Student: The target is an Aliivibrio protein containing a DUF2750 domain. Its site is mostly helical, mixing acidic and hydrophobic side chains.

The target sequence is: MSKLTSDTQANLELFISETKETQLVWSLYNEDGWISVESTEFENSEVMPFWSNKEDAAFHNVEEWADFEVTEIPLDIFVEDWLITLSEDGVLVGTNWNQQLEGKEVEASDLAKLYL

The starting minibinder, 94 residues long, is: PSEEELRRAYEEVMRGKLIRVGRLAAKRLIAIAEKGPAVEEVRALVEAFADYLENGEDVEELREIIIAMLDLMAEHPPVLGPSEGFIKEYPKRQ

The predicted pose of the binder on its target:
Amino acid sequence: MSKLTSDTQANLELFISETKETQLVWSLYNEDGWISVESTEFENSEVMPFWSNKEDAAFHNVEEWADFEVTEIPLDIFVEDWLITLSEDGVLVGTNWNQQLEGKEVEASDLAKLYL
Amino acid sequence: PSEEELRRAYEEVMRGKLIRVGRLAAKRLIAIAEKGPAVEEVRALVEAFADYLENGEDVEELREIIIAMLDLMAEHPPVLGPSEGFIKEYPKRQ
Repeated sequence: MSKLTSDTQANLELFISETKETQLVWSLYNEDGWISVESTEFENSEVMPFWSNKEDAAFHNVEEWADFEVTEIPLDIFVEDWLITLSEDGVLVGTNWNQQLEGKEVEASDLAKLYL
Repeated sequence: PSEEELRRAYEEVMRGKLIRVGRLAAKRLIAIAEKGPAVEEVRALVEAFADYLENGEDVEELREIIIAMLDLMAEHPPVLGPSEGFIKEYPKRQ
């Protein structure tokens, strides 16, 4: 059963604690690349969503996102490579968006700092 | 292994992570400075990182340098939105 709620700060904190415990990050991937969406908070910005457990990512693997595969990313690669690259590209990071796709859009280097 | 040995092993792992982050952060910061803003701040941080790589031993000193580099990156977001390479090949699994 999902622990994600409408408390997006709590969902971010859960993202940090669960990824540290499991050493894995999850998102949705297909032959065209990793899922990305337009930001709801910032004009002309893209966001890539990630989840701290497989089931929370898999909830969204339906309908228009059914083409994707729920895919793990090792935490060390996520922090040391992905987050720095996402920051360079100006891509925001969605952390543990709930079943209504509500959640924080964080700057990638700010997120990386929480693991250092 | 003793508690001291475990602590030093953790520090070595963390030092490696910080160095890998720092190398990419330095590349990003140099690109920011090439566009004009924060040239002196970038120079100072990249030089501190390079000095650490040559002579540094204290993992907390390295952490402080890396955190400052990441703070500076966050203060200078790209002027445009995501690049045309937004759907770049990030590693699927490593």

Tutor: Every structure and binding effect we discuss is computed, not measured. We compare each variant with the best design so far, called the reference.

Student: The binder's Asp71, in helix 3, forms a salt bridge with the target's Lys113. What's proline in its place likely to do to binding?

Tutor: Likely diminish it greatly. No reliable complex emerges. Proline removes the charge and probably disrupts the helix.

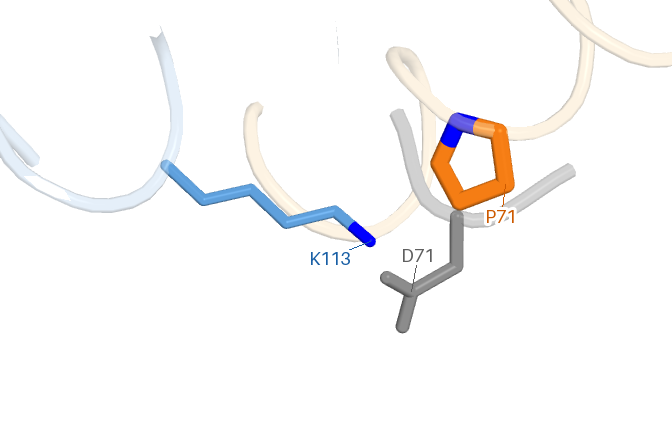
Proline (new, orange) in place of Asp71 (old, gray), with the target's Lys113 in blue. The close-ups each come from a single predicted structure, whose polar contacts are dashed; only those that persist from model to model count as bonds in the text.

Student: The binder's Ala74, in helix 3, grazes target Glu107, Ser109 and Asp110. Its loop residue Tyr90 rests on target Met48, Thr85 and Leu86 and hydrogen-bonds to Asp89. Which direction does binding move with phenylalanine in place of Ala74 and glutamate in place of Tyr90?

Tutor: Sharply downward, in the prediction, with no dependable pose. Crowding by the ring or repulsion between acids could be responsible; the replacements can't be separated.

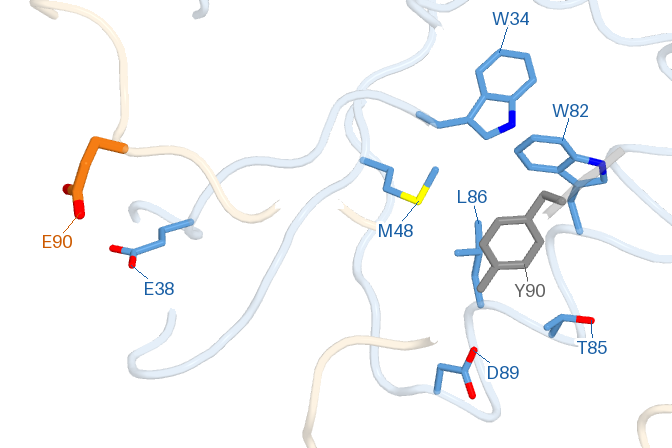
Glutamate in place of Tyr90, overlaid on the earlier pose, with target Met48, Leu86 and Asp89.

Student: The binder's Leu24, in helix 1, touches target Ile84, and its Leu70, in helix 3, touches target Ser109 and Lys113. Suppose we have phenylalanine in place of Leu24 and lysine in place of Leu70. What happens to binding?

Tutor: It probably weakens greatly. The binder has no convincing placement, so contacts can't show whether the added bulk or the charge is responsible.

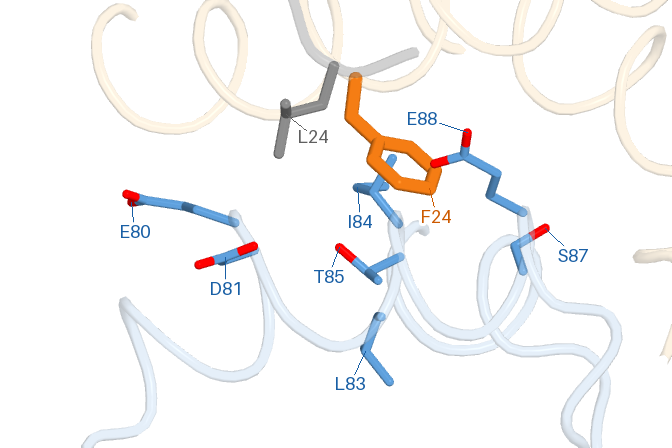
Phenylalanine in place of Leu24, overlaid on the earlier pose, with target Asp81 and Ile84.

Student: What's arginine in place of Tyr90 likely to do, given that tyrosine's contacts around target Met48 and Leu86?

Tutor: Likely nothing much. The binder shifts, and arginine only brushes target Glu38, suggesting that the tyrosine's contacts are dispensable. The starting design remains the reference.

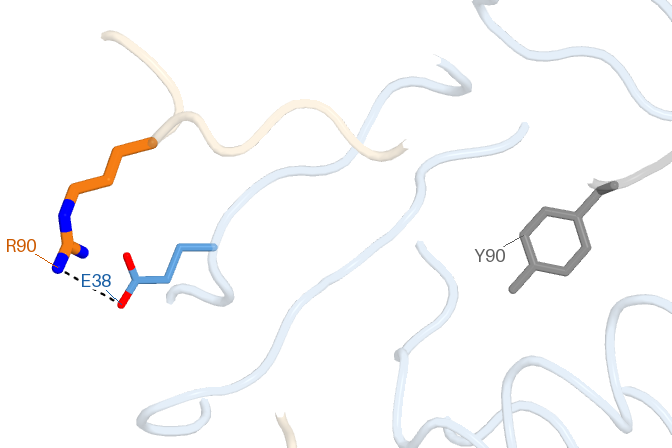
Arginine in place of Tyr90, with target Glu38 and the old binder superimposed on the new pose.

Student: The binder's Arg28, in helix 1, lies against target Glu88. Which way does binding move with tyrosine in its place?

Tutor: Predicted binding rises greatly, and this becomes the reference. Tyr28 covers target Ile84, Thr85 and Glu88 and hydrogen-bonds to Thr85. A ring tipped with a hydroxyl seems to suit this partly hydrophobic, partly polar patch. As the pose adjusts, binder Met73 meets target Ile84 and Glu88, and binder Lys17 pairs with target Asp76, though binder Leu70 loses its backbone hydrogen bond to target Ser109.

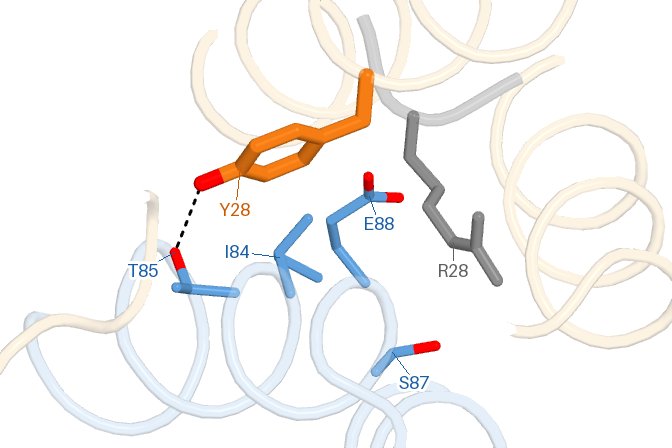
Tyrosine in place of Arg28, with target Ile84, Thr85 and Glu88.

Student: The binder's Tyr90 now just grazes target Trp34. Suppose lysine takes its place. What happens to binding?

Tutor: It probably weakens. The pose changes, and lysine skims target Trp34 and Ser36. Such faint contacts don't explain the decline.

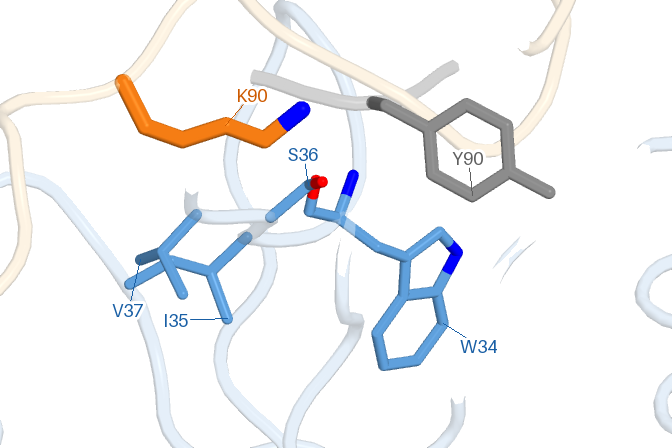
Lysine in place of Tyr90, with target Trp34 and Ser36 and the old binder superimposed.

Student: The binder's Lys17, in helix 1, forms salt bridges with target Asp76 and Glu80 and touches Leu116. What's arginine in its place likely to do to binding?

Tutor: Likely enhance it, and Arg17 joins Tyr28 in the reference. It keeps those contacts, reaches target Val79 and hydrogen-bonds to the backbone of target Tyr115. Its broad guanidinium group presumably serves the acids and the backbone at once.

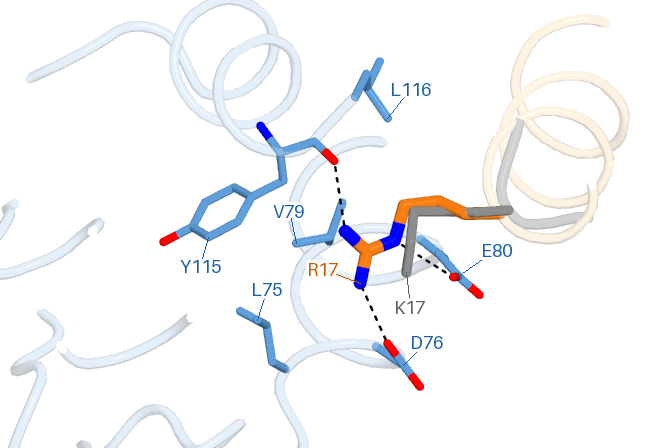
Arginine in place of Lys17, with target Asp76, Val79, Glu80 and Tyr115.

Student: The binder's loop residue Lys88 lightly touches target Gly33 and Trp34. Which direction does binding move with phenylalanine in its place?

Tutor: Nowhere; the prediction stays about flat, and the reference stands. The binder repositions, but the ring finds no lasting partner, which may be why it adds nothing.

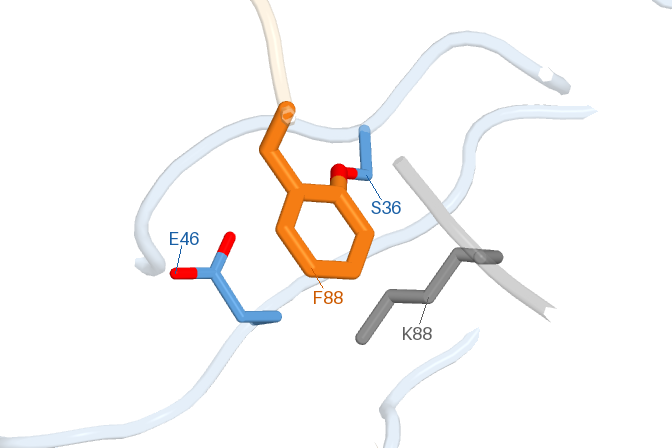
Phenylalanine in place of Lys88, with target Ser36 and Glu46 and the old binder superimposed.

Student: In the binder's loop, Pro78 rests on target Asp89, while Ile87 has no stable contact. Suppose we have glycine in place of Pro78 and aspartate in place of Ile87. What happens?

Tutor: Binding likely improves, and both enter the reference. In a shifted pose, Gly78 makes a backbone-to-backbone hydrogen bond with target Glu88. Binder Leu80 also settles against Glu88, and binder Ser83 hydrogen-bonds to target Asp89, while binder Tyr90 leaves target Met48 and Leu86. Asp87 has no regular partner. Glycine's flexibility may let the loop fit closer, but neither replacement can be credited alone.

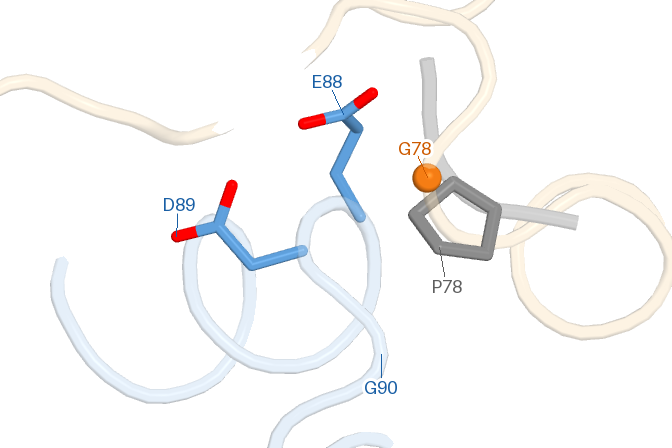
Glycine in place of Pro78, with target Glu88, Asp89 and Gly90.

Student: The binder's Leu24 now sits against target Asp81 and Ile84. What's phenylalanine in its place, by itself, likely to do to binding?

Tutor: Likely diminish it. The ring touches the same residues, but the pose moves, and binder Ser83 loses its backbone hydrogen bond to target Asp89. Binder Arg17 also slips off target Val79, and binder Leu70 off target Ile84. The ring may be too bulky here.

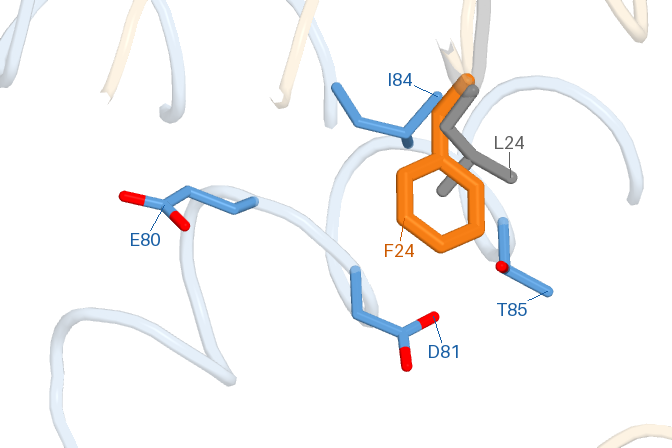
Phenylalanine in place of Leu24, with target Asp81 and Ile84.

Student: The binder's Arg17 engages target Asp76, Val79, Glu80, Tyr115 and Leu116, and its loop residue Gly81 skims target Glu88 and Asp89. Where does binding go with tyrosine in place of Arg17 and serine in place of Gly81?

Tutor: Far downward, by prediction. Tyr17 touches target Asp76 and Glu80 without salt bridges, and Ser81 has no consistent contact. The binder shifts, and its Ser83 loses its hydrogen bonds to target Asp89. Losing the positive charge plausibly hurts, though the loop replacement may contribute.

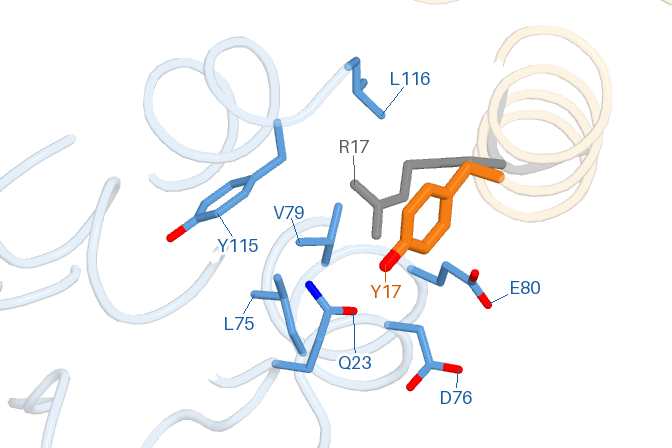
Tyrosine in place of Arg17, with target Asp76, Glu80 and Tyr115.

Student: Suppose we have tyrosine in place of Leu24, the leucine against target Asp81 and Ile84. What happens to binding?

Tutor: It probably weakens. Tyrosine keeps those neighbors and adds target Glu80, while binder Arg17 and Leu70 again lose target Val79 and Ile84, respectively. An aromatic ring seems to fit less well than leucine.

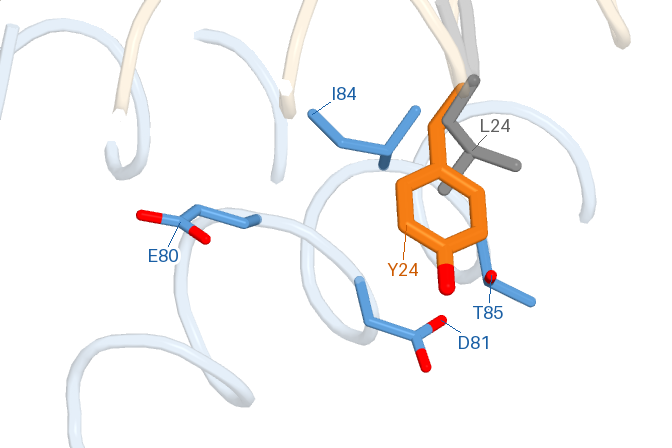
Tyrosine in place of Leu24, with target Glu80, Asp81 and Ile84.

Student: The binder's Arg20, in helix 1, forms a salt bridge with target Glu80. What's serine in its place likely to do?

Tutor: Likely very little, so the reference keeps arginine. Serine hydrogen-bonds to Glu80, perhaps compensating for the bridge. The same contacts with target Val79 and Ile84 disappear here too, so their loss alone can't explain the results at binder position 24.

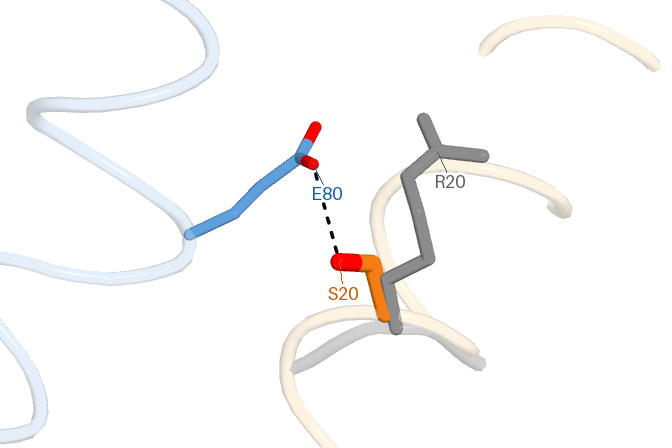
Serine in place of Arg20, with target Glu80.

Student: The binder's Lys88 now leans on target Tyr29. Which way does binding move with methionine in its place?

Tutor: It's expected to stay about level, leaving the reference unchanged. In an altered pose, methionine contacts target Met48 and Trp82, and its backbone hydrogen-bonds to target Trp34. The loop may simply trade one resting place for another.

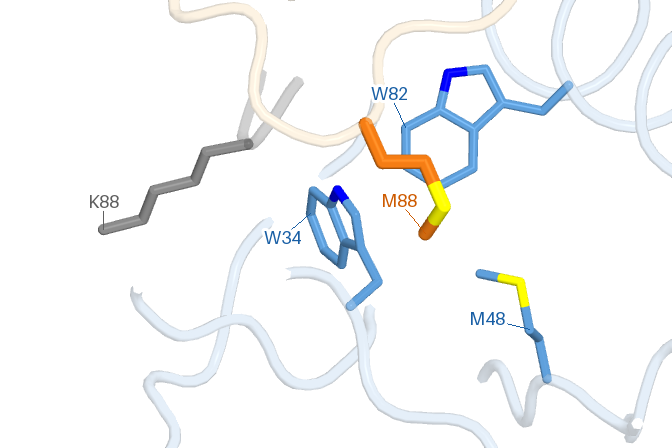
Methionine in place of Lys88, with target Trp34, Met48 and Trp82 and the old binder superimposed.

Student: Suppose we combine glutamine in place of Arg20, which pairs with target Glu80, and tyrosine in place of Leu24, which meets target Asp81 and Ile84. What happens?

Tutor: Binding probably weakens. Glutamine touches Glu80 without a salt bridge, and tyrosine lies across target Glu80, Asp81 and Ile84. Since Tyr24 alone also lowers predicted binding, it is the likelier cause.

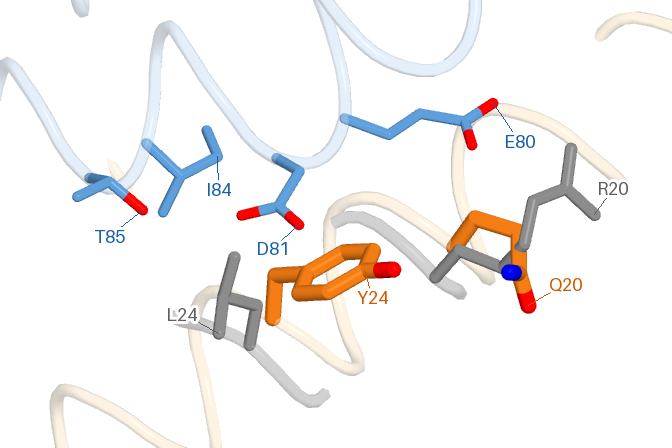
Glutamine in place of Arg20 and tyrosine in place of Leu24, with target Glu80, Asp81 and Ile84.

Student: The binder's Arg17 bridges target Asp76 and Glu80 and bonds to the Tyr115 backbone. What's asparagine in its place likely to do to binding?

Tutor: Likely diminish it. Only packing against target Glu80 remains. Being short and neutral, asparagine apparently can't sustain arginine's network.

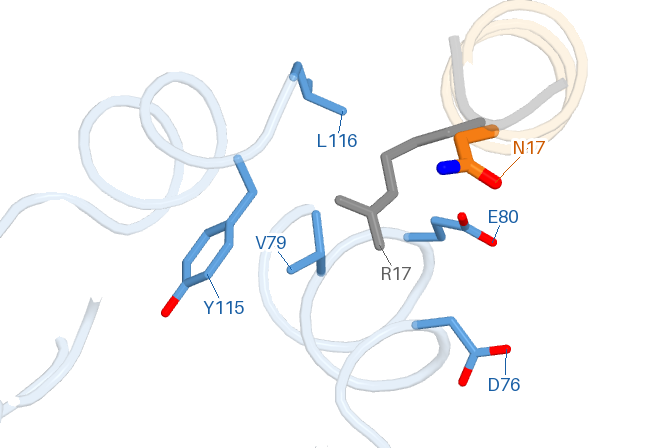
Asparagine in place of Arg17, with target Asp76, Glu80 and Tyr115.

Student: The binder's loop residue Gly85 has no persistent target contact. Which direction does binding move with arginine in its place?

Tutor: Essentially nowhere, as computed, so glycine stays. Arginine finds no stable partner either, and perhaps remains in solvent.

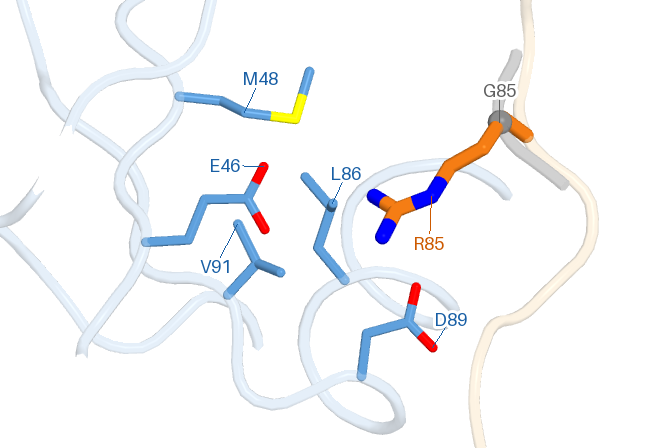
Arginine in place of Gly85, with target Glu46, Met48 and Asp89.

Student: Which design is best overall?

Tutor: The one carrying Arg17, Tyr28, Gly78 and Asp87, which is predicted to bind far better than the start, with a confidently modelled interface.

Its sequence is: PSEEELRRAYEEVMRGRLIRVGRLAAKYLIAIAEKGPAVEEVRALVEAFADYLENGEDVEELREIIIAMLDLMAEHPGVLGPSEGFDKEYPKRQ

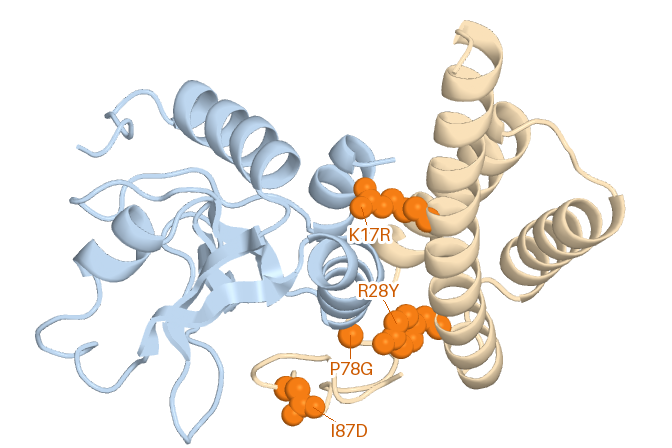
The whole final complex, target pale blue and binder pale orange, with side chains that differ from the start as orange spheres.

Student: So what does this target want from a binder?

Tutor: The predictions favor an interface carried by the binder's helix 1. That means arginine at 17, long and positive, for target Asp76 and Glu80; leucine at 24 against target Ile84; and tyrosine at 28, packing and hydrogen-bonding around target Thr85. They also favor a loop that hydrogen-bonds to target Glu88 and Asp89, seen with Gly78 and Asp87 together. Binder positions 20, 85 and 88 tolerate the single replacements tried, while position 90 gives mixed results. The predictions argue against neutral residues at 17, aromatic rings at 24 and proline at 71, where aspartate pairs with the target's Lys113.